The target is a NadR/Ttd14 AAA domain-containing protein from Sordariomyceta.

Target sequence: MDGPPPNIYIIGAQCTGKTTLVNHLRAHFANRNPVPDGGPPALISEVARTVLKAHHFTARDVRIPSRSLVLQRFILQAQAAAERDALESGGPRKRWFISDRSGADPIAYSMRYVGHEAARALAKTEEWVELKERMRQSVVVICEAGKGVAGWLKDDGVRLMPVDLEEWAGFHRTFCEFLDGEGVRYEVLTADISAHEERVDFVLKRWEECWRKRSRS

Starting minibinder sequence: MLTIEELVEDLEEEEKEFAKGMIKNFGLDINDPEVRPFLFSIFLSIGLLNDPEVFKRMKKKLFG

In silico complex, binder last:
């Protein structure tokens, strides 16, 4: 069989249940019979934290054209490397992956909180051009914040975590505007789809449809 | 003048040490108005602001 299934990106604002959804998707594929061609997916997560924690950066590393954007670009570089490594990890066949977050996430945060100029600068990088093209060939799911998701925002299960839904809605719109402008297709997992099983089924349906389409081309 | 300790005081201990280390390692001036928006976007990118109350307080510290 030629080609693994399409990759999956789970993206969106913090506290929208992304990590829980990713964990449930991984559990689904660990128990799936038959196993997808290309095997179970690799997981890509914690990329930004890992790169910024592990690296000893020199003055040379922080003198890239703008000190303000150097860290965001390091995150893009690390995401691109993690995606390449995941695809190469399967020996004679390319693997596939589920990514918690994407290269779009740091750019969308920059667009929202720094400005459109910063986002445009990041969008011109070689790293983003590579990441964008891979996302165009993948299933991209944006988790929307909303009233139905509010209960998932509890930290450690015992605290109420108030959510400024207007702030989250603003970020969601910014994320969609960025992806639309970059020609990256995506699916919105709306906040009213709150049951874990329904959220998993939403993603799997789109993944299976994408895979069938790729197999016919 | 905002100190690094004041900036990170609402984070969990492991996250405090990460944030302080990152700020020092990259030589970020947290009182430079051009740095603050980028720092906020980085904190979001690395998942330090997942608690909505931490998000709100950090936003106030960095943006006023």
């Amino acid at each position: 069989m030629d080609g693994p299934p399409p990759n999956i990106y789970i993206i969106g604002a913090q506290c929208t249940g992304k990590t829980t959804l990713v964990n449930h998707l991984r559990a689904h594929f660990a128990n799936r019979n038959p196993v997808p061609d290309g095997g179970p997916p690799a997981l890509i997560s914690e990329v930004a934290r890992t790169v910024l924690k592990a690296h000893h950066f020199t003055a040379r590393d922080v003198r890239i054209p703008s000190r303000s954007l150097v860290l965001q670009r390091f995150i893009l570089q690390a995401q691109a490397a993690a995606e390449r490594d995941a695809l190469e990890s399967g020996g004679p066949r390319k693997r596939w992956f589920i990514s918690d977050r994407s290269g779009a996430d740091p750019i969308a945060y920059s667009m929202r909180y720094v400005g459109h100029e910063a986002a445009r600068a990041l969008a011109k990088t070689e790293e983003w051009v590579e990441l964008k093209e891979r996302m165009r060939q993948s299933v991209v799911v944006i988790c929307e914040a909303g009233k139905g998701v509010a209960g998932w925002l509890k930290d450690d299960g015992v605290r109420l975590m108030p959510v400024d839904l207007e702030e989250w809605a603003g970020f969601h719109r910014t994320f969609c505007e960025f992806l639309d402008g970059e020609g990256v297709r995506y699916e919105v997992l709306t906040a009213d789809i709150s049951a874990h099983e329904e959220r998993v089924d939403f993603v799997l349906k789109r993944w299976e449809e994408c895979w069938r389409k790729r197999s016919r081309s | 003048m905002l100190t690094i300790e004041e900036l990170v005081e609402d984070l969990e201990e492991e996250e405090k040490e990460f944030a302080k280390g990152m700020i020092k390692n990259f030589g970020l001036d947290i009182n430079d108005p051009e740095v603050r928006p980028f720092l906020f976007s980085i904190f979001l990118s690395i998942g330090l602001l997942n608690d909505p109350e931490v998000f709100k307080r950090m936003k106030k510290k960095l943006f006023g």

All structures and binding outcomes described here are computed predictions, not measurements.

## Mutant 1: L49→M

Binder residue L49, in a loop, only grazes the target's Q14. The substitution L49→M is predicted to be neutral, and the parent sequence, the best design so far, is kept. M49 hydrogen-bonds to Q14 through its backbone, which requires no particular side chain.

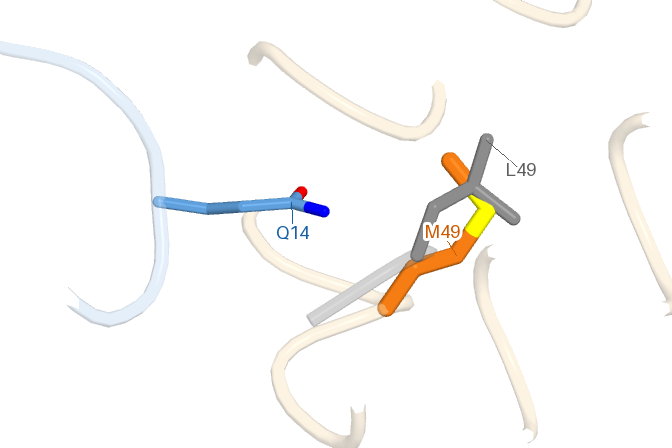
L49→M beside target Q14, with the old side chain gray, the new one orange and target residues blue. In every panel, a dashed line is a polar contact in that particular model; a bond that most other predictions lack is treated as absent in the text.

## Mutant 2: I42→A

I42, in the binder's third helix, rests against target L71 and Q72. I42→A is expected to enhance affinity, and this mutant becomes the parent sequence. A42 touches only L71, and the binder's S41 loses its hydrogen bond to Q72, but binder M22 and L28 now reach L71, and F26 reaches V70. The small methyl group probably lets its neighbors settle around this hydrophobic patch.

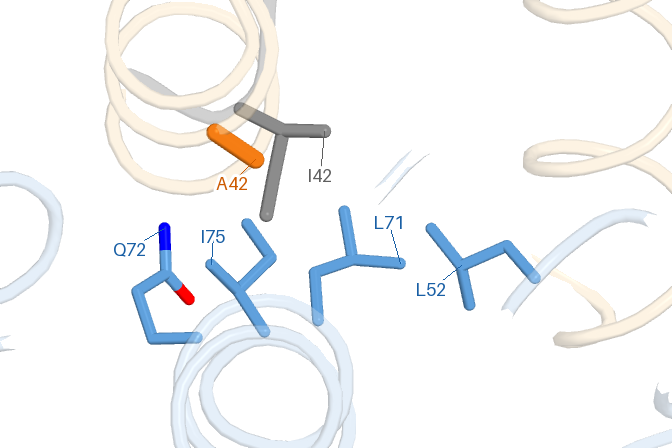
I42→A near target L52, L71, Q72 and I75.

## Mutant 3: N25→K and A42→V

Binder N25 brushes target F57, T58 and A59, while A42 contacts L71. Together, N25→K and A42→V are predicted to diminish binding sharply, and both are discarded. K25 hydrogen-bonds to the target backbone at L52, K53 and H55, and V42 touches L52 and L71. However, the contacts that binder M22, F26 and L28 gained with alanine disappear. Renewed bulk at 42 could explain this, although K25 may share responsibility.

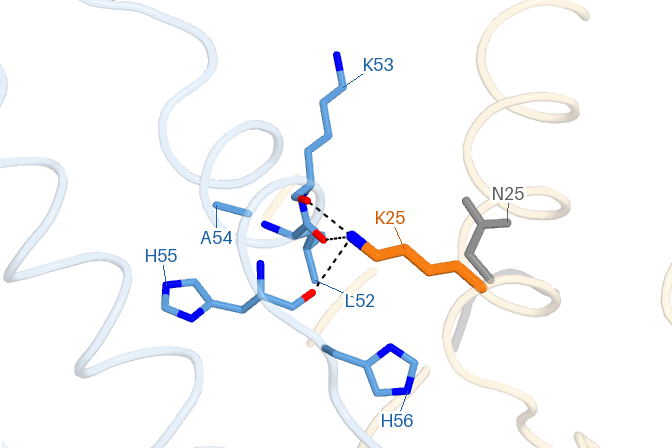
N25→K near target L52, K53 and H55, with the old binder laid onto the new pose.

## Mutant 4: S41→M

Binder S41 lies against target Y109 and hydrogen-bonds to its backbone. The S41→M mutant is predicted to bind worse and is set aside. Methionine reaches target S68, Q72 and Y109, but the pose shifts, and binder M22 and F26 leave L71. The site seems to suit a small hydroxyl group better than a long nonpolar chain.

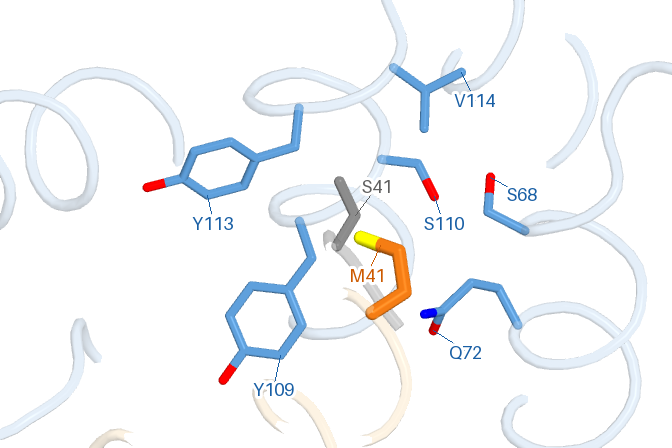
S41→M among target S68, Q72, Y109 and Y113.

## Mutant 5: K56→R

K56, in the binder's fourth helix, has no lasting contact with the target. K56→R is predicted to be neutral, leaving the parent sequence in place. Arginine retains the positive charge and likewise finds no partner.

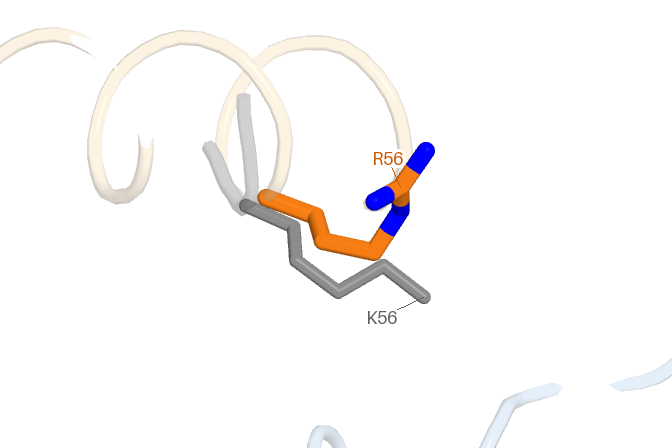
K56→R, with no target residue close enough to be drawn.

## Mutant 6: E14→L

E14, in the binder's second helix, makes no persistent contact with the target. E14→L is expected to reduce affinity and is not retained. Leucine makes none either, so the contacts do not explain the result. Losing a negative charge near target K53 is one possible cause.

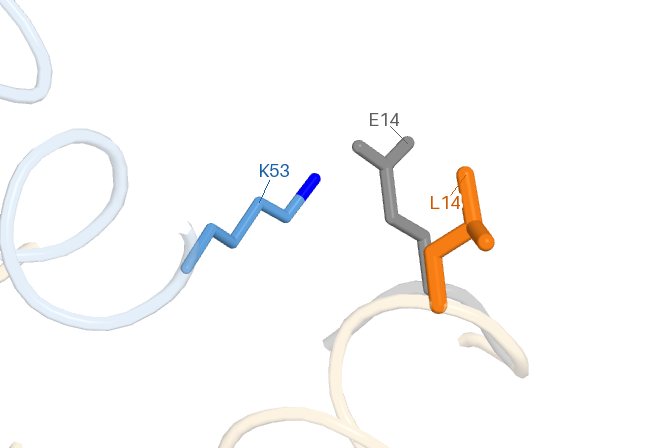
E14→L near target K53.

## Mutant 7: P52→A

P52, in the binder's fourth helix, sits against target C15, M161 and P162. Predicted binding is essentially unchanged by P52→A, so proline stays. Alanine touches M161 and V163, suggesting that either compact nonpolar residue can serve against this target loop.

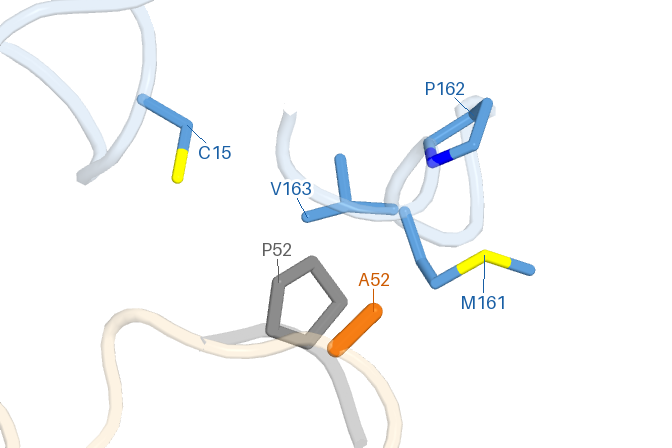
P52→A beside target C15, M161, P162 and V163.

## Mutant 8: F26→Y and F40→L

Binder F26 nestles among target F57, V70, L71 and F74, and binder F40 leans on Y113. Combining F26→Y with F40→L is predicted to be strongly deleterious, and the parent sequence stands. Y26 exchanges F57 for A59, L40 still meets Y113, and binder S41 hydrogen-bonds to Q72 instead of the Y109 backbone. A hydroxyl may fit poorly in the nonpolar pocket, or leucine may cover Y113 less well; the effects cannot be separated.

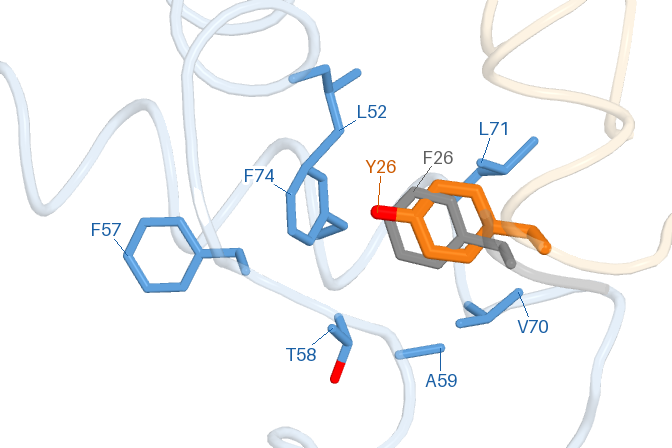
F26→Y among target F57, A59, V70, L71 and F74.

## Mutant 9: F38→E and L48→M

Binder F38 contacts target S68, L69, V114 and A118, and its backbone hydrogen-bonds to Q72. Binder L48, in a loop, just skims target R49. F38→E with L48→M is predicted to boost binding, and both enter the parent sequence.

E38 keeps the contacts with L69, V114 and Q72 and adds a hydrogen bond to the L69 backbone, while M48 remains peripheral. Binder F26 gains a backbone hydrogen bond to R67, and S41 switches its hydrogen bonding from Y109 to S110. A carboxylate accepting a bond from a backbone amide is a plausible source of the gain, but neither substitution is tested alone.

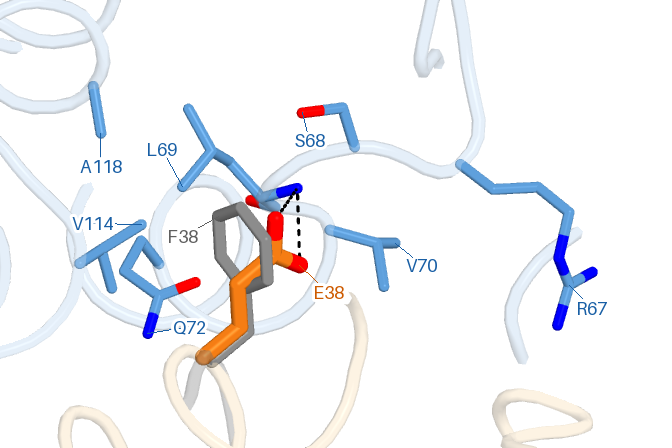
F38→E near target S68, L69, Q72, V114 and A118.

## Mutant 10: G47→V and L49→F

In the binder's loop, the backbones of G47 and L49 hydrogen-bond to target R49 and Q14, respectively. With G47→V and L49→F, the mutant is predicted to bind far worse and is dropped. No reliable pose emerges, so new contacts cannot be assigned. Valine may forbid a backbone shape open to glycine, or the phenyl ring may crowd the site.

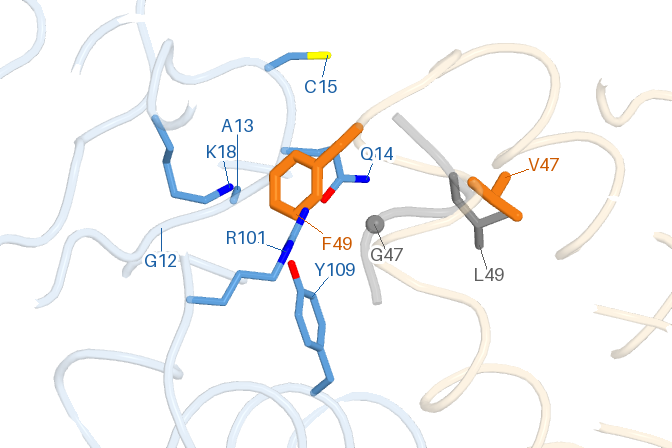
G47→V and L49→F near target Q14, C15 and R101, with the mutant laid onto the earlier design's pose.

## Mutant 11: F18→L

F18, in the binder's second helix, lies across target R49 and L52. F18→L is predicted to be beneficial and is carried forward. Leucine keeps both partners. Binder I46 regains contact with R49 as G47 loses its hydrogen bond there, and S41 returns from S110 to the Y109 backbone. A smaller aliphatic side chain may fit this surface more comfortably than a ring.

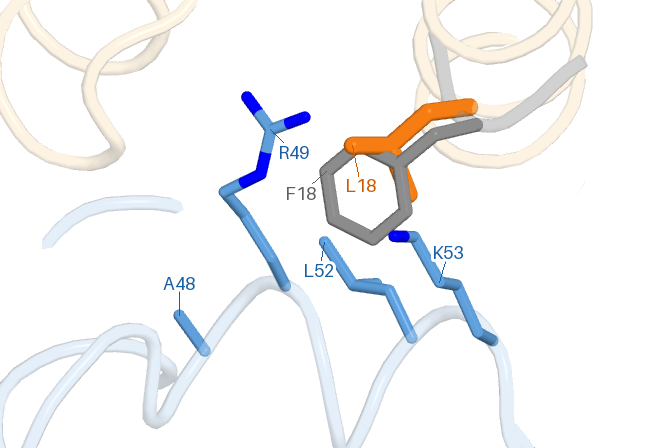
F18→L beside target A48, R49, L52 and K53.

## Mutant 12: E38→I and N50→D

Binder E38 contacts target L69, Q72 and V114, hydrogen-bonding to the L69 backbone, while binder N50 touches Q14. The pair E38→I and N50→D is expected to reduce affinity, so neither is adopted. D50 forms a salt bridge with target R101, but I38 trades L69 for S68 and cannot supply the side-chain hydrogen bond. That loss may outweigh the salt bridge, though D50 could carry its own cost.

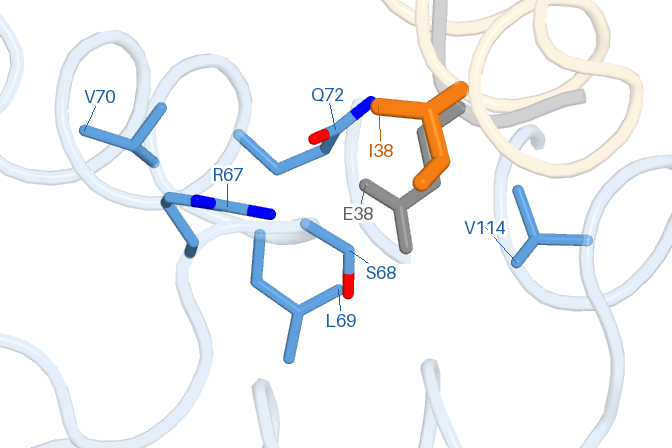
E38→I near target S68, L69, Q72 and V114.

## Mutant 13: L18→Y and L44→F

Binder L18 contacts target R49 and L52, and binder L44 sits within the aromatic cluster of Y109, Y113 and F171. A large drop in affinity is predicted for L18→Y with L44→F, and both leucines are kept. Y18 moves from L52 to K53, while F44 leaves F171 and reaches Q14 and W168. Either ring may be too bulky for a site that accommodates leucine.

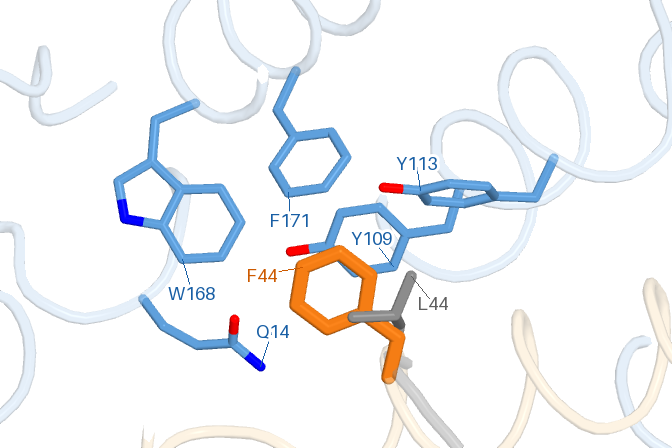
L44→F among target Q14, Y109, Y113, W168 and F171.

## Mutant 14: F26→L and E38→L

Binder F26 contacts target F57, A59, R67, V70, L71 and F74, and E38 hydrogen-bonds to the L69 backbone. F26→L with E38→L is predicted to diminish binding greatly, and the parent sequence is unchanged. L26 loses A59, R67 and F74, L38 loses L69, and binder L28 leaves L71. An underfilled pocket and a missing polar anchor may both contribute.

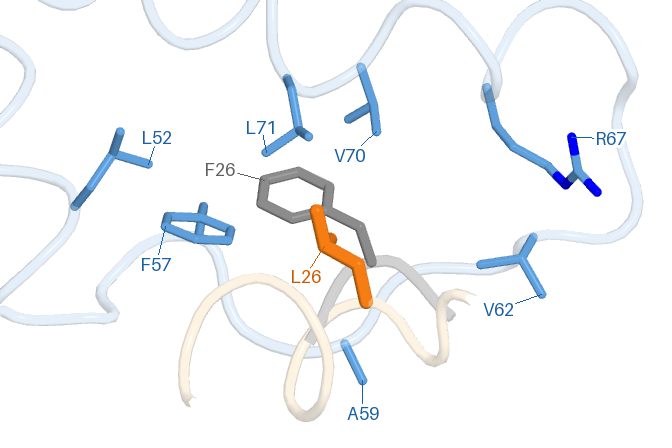
F26→L among target F57, A59, R67, V70 and L71.

## Mutant 15: L44→N

Binder L44 is surrounded by target Y109, Y113 and F171. On its own, L44→N is predicted to be severely deleterious, and it is rejected. The complex can no longer be modelled with confidence. Asparagine is close to leucine in size, so the likely problem is placing a polar amide among aromatic rings.

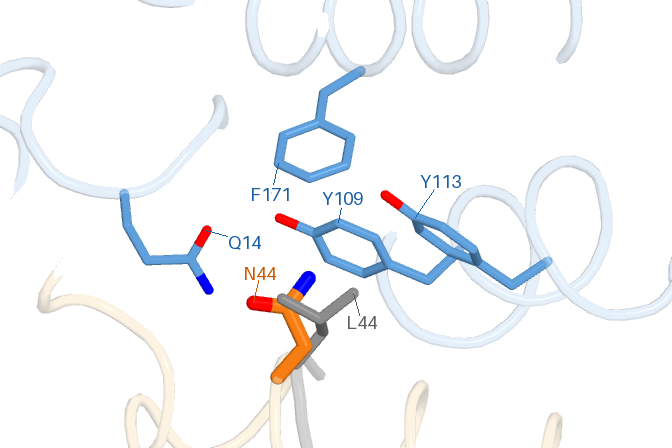
L44→N near target Y109, Y113 and F171, with the mutant laid onto the earlier design's pose.

## Mutant 16: K59→V

K59, in the binder's fourth helix, forms a salt bridge with target E167. K59→V is predicted to have little effect, and lysine remains. Valine has no stable target partner, suggesting that the salt bridge contributes little, perhaps because water competes for both charges.

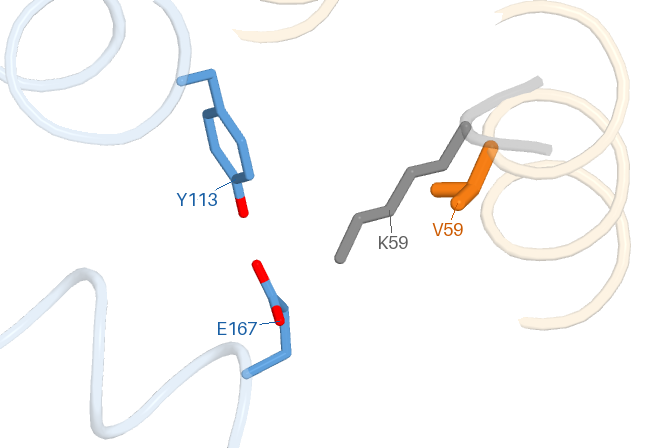
K59→V near target Y113 and E167.

## What the target favors

The best design carries F18→L, F38→E, I42→A and L48→M. It is predicted to bind far better than the starting design, with a confidently modelled interface.

Final sequence: MLTIEELVEDLEEEEKELAKGMIKNFGLDINDPEVRPELFSAFLSIGMLNDPEVFKRMKKKLFG

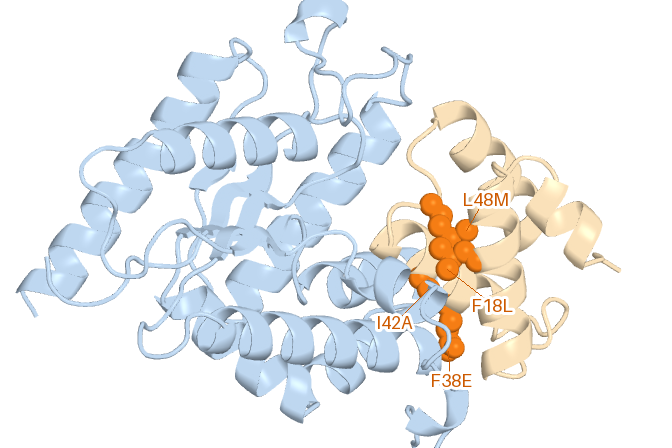
The final complex, with the target pale blue, the binder pale orange and side chains that differ from the start as orange spheres.

The predictions favor covering two hydrophobic regions with side chains of closely matched size. In one, binder F26 fills the pocket of target F57, V70, L71 and F74, while a small A42 appears to let M22 and L28 close around L71. Nearby, target R49 and L52 prefer leucine to phenylalanine at binder position 18. In the other, target Y109, Y113 and F171 call for a nonpolar residue such as L44, supported by binder F40 and F55.

Among polar residues, the predictions favor a small S41 at the target's Y109 backbone and an acidic E14, which pairs with K53 in the final model. E38 at the L69 backbone also appears useful, although the evidence for it, as for F26, comes from paired substitutions. Binder positions 52, 56 and 59 tolerate the replacements tried, and 49 accepts methionine.

The predictions argue against bulk at binder positions 41 and 42, asparagine at 44, and combining G47→V with L49→F. A new hydrogen bond or salt bridge is not enough when the established fit is lost elsewhere.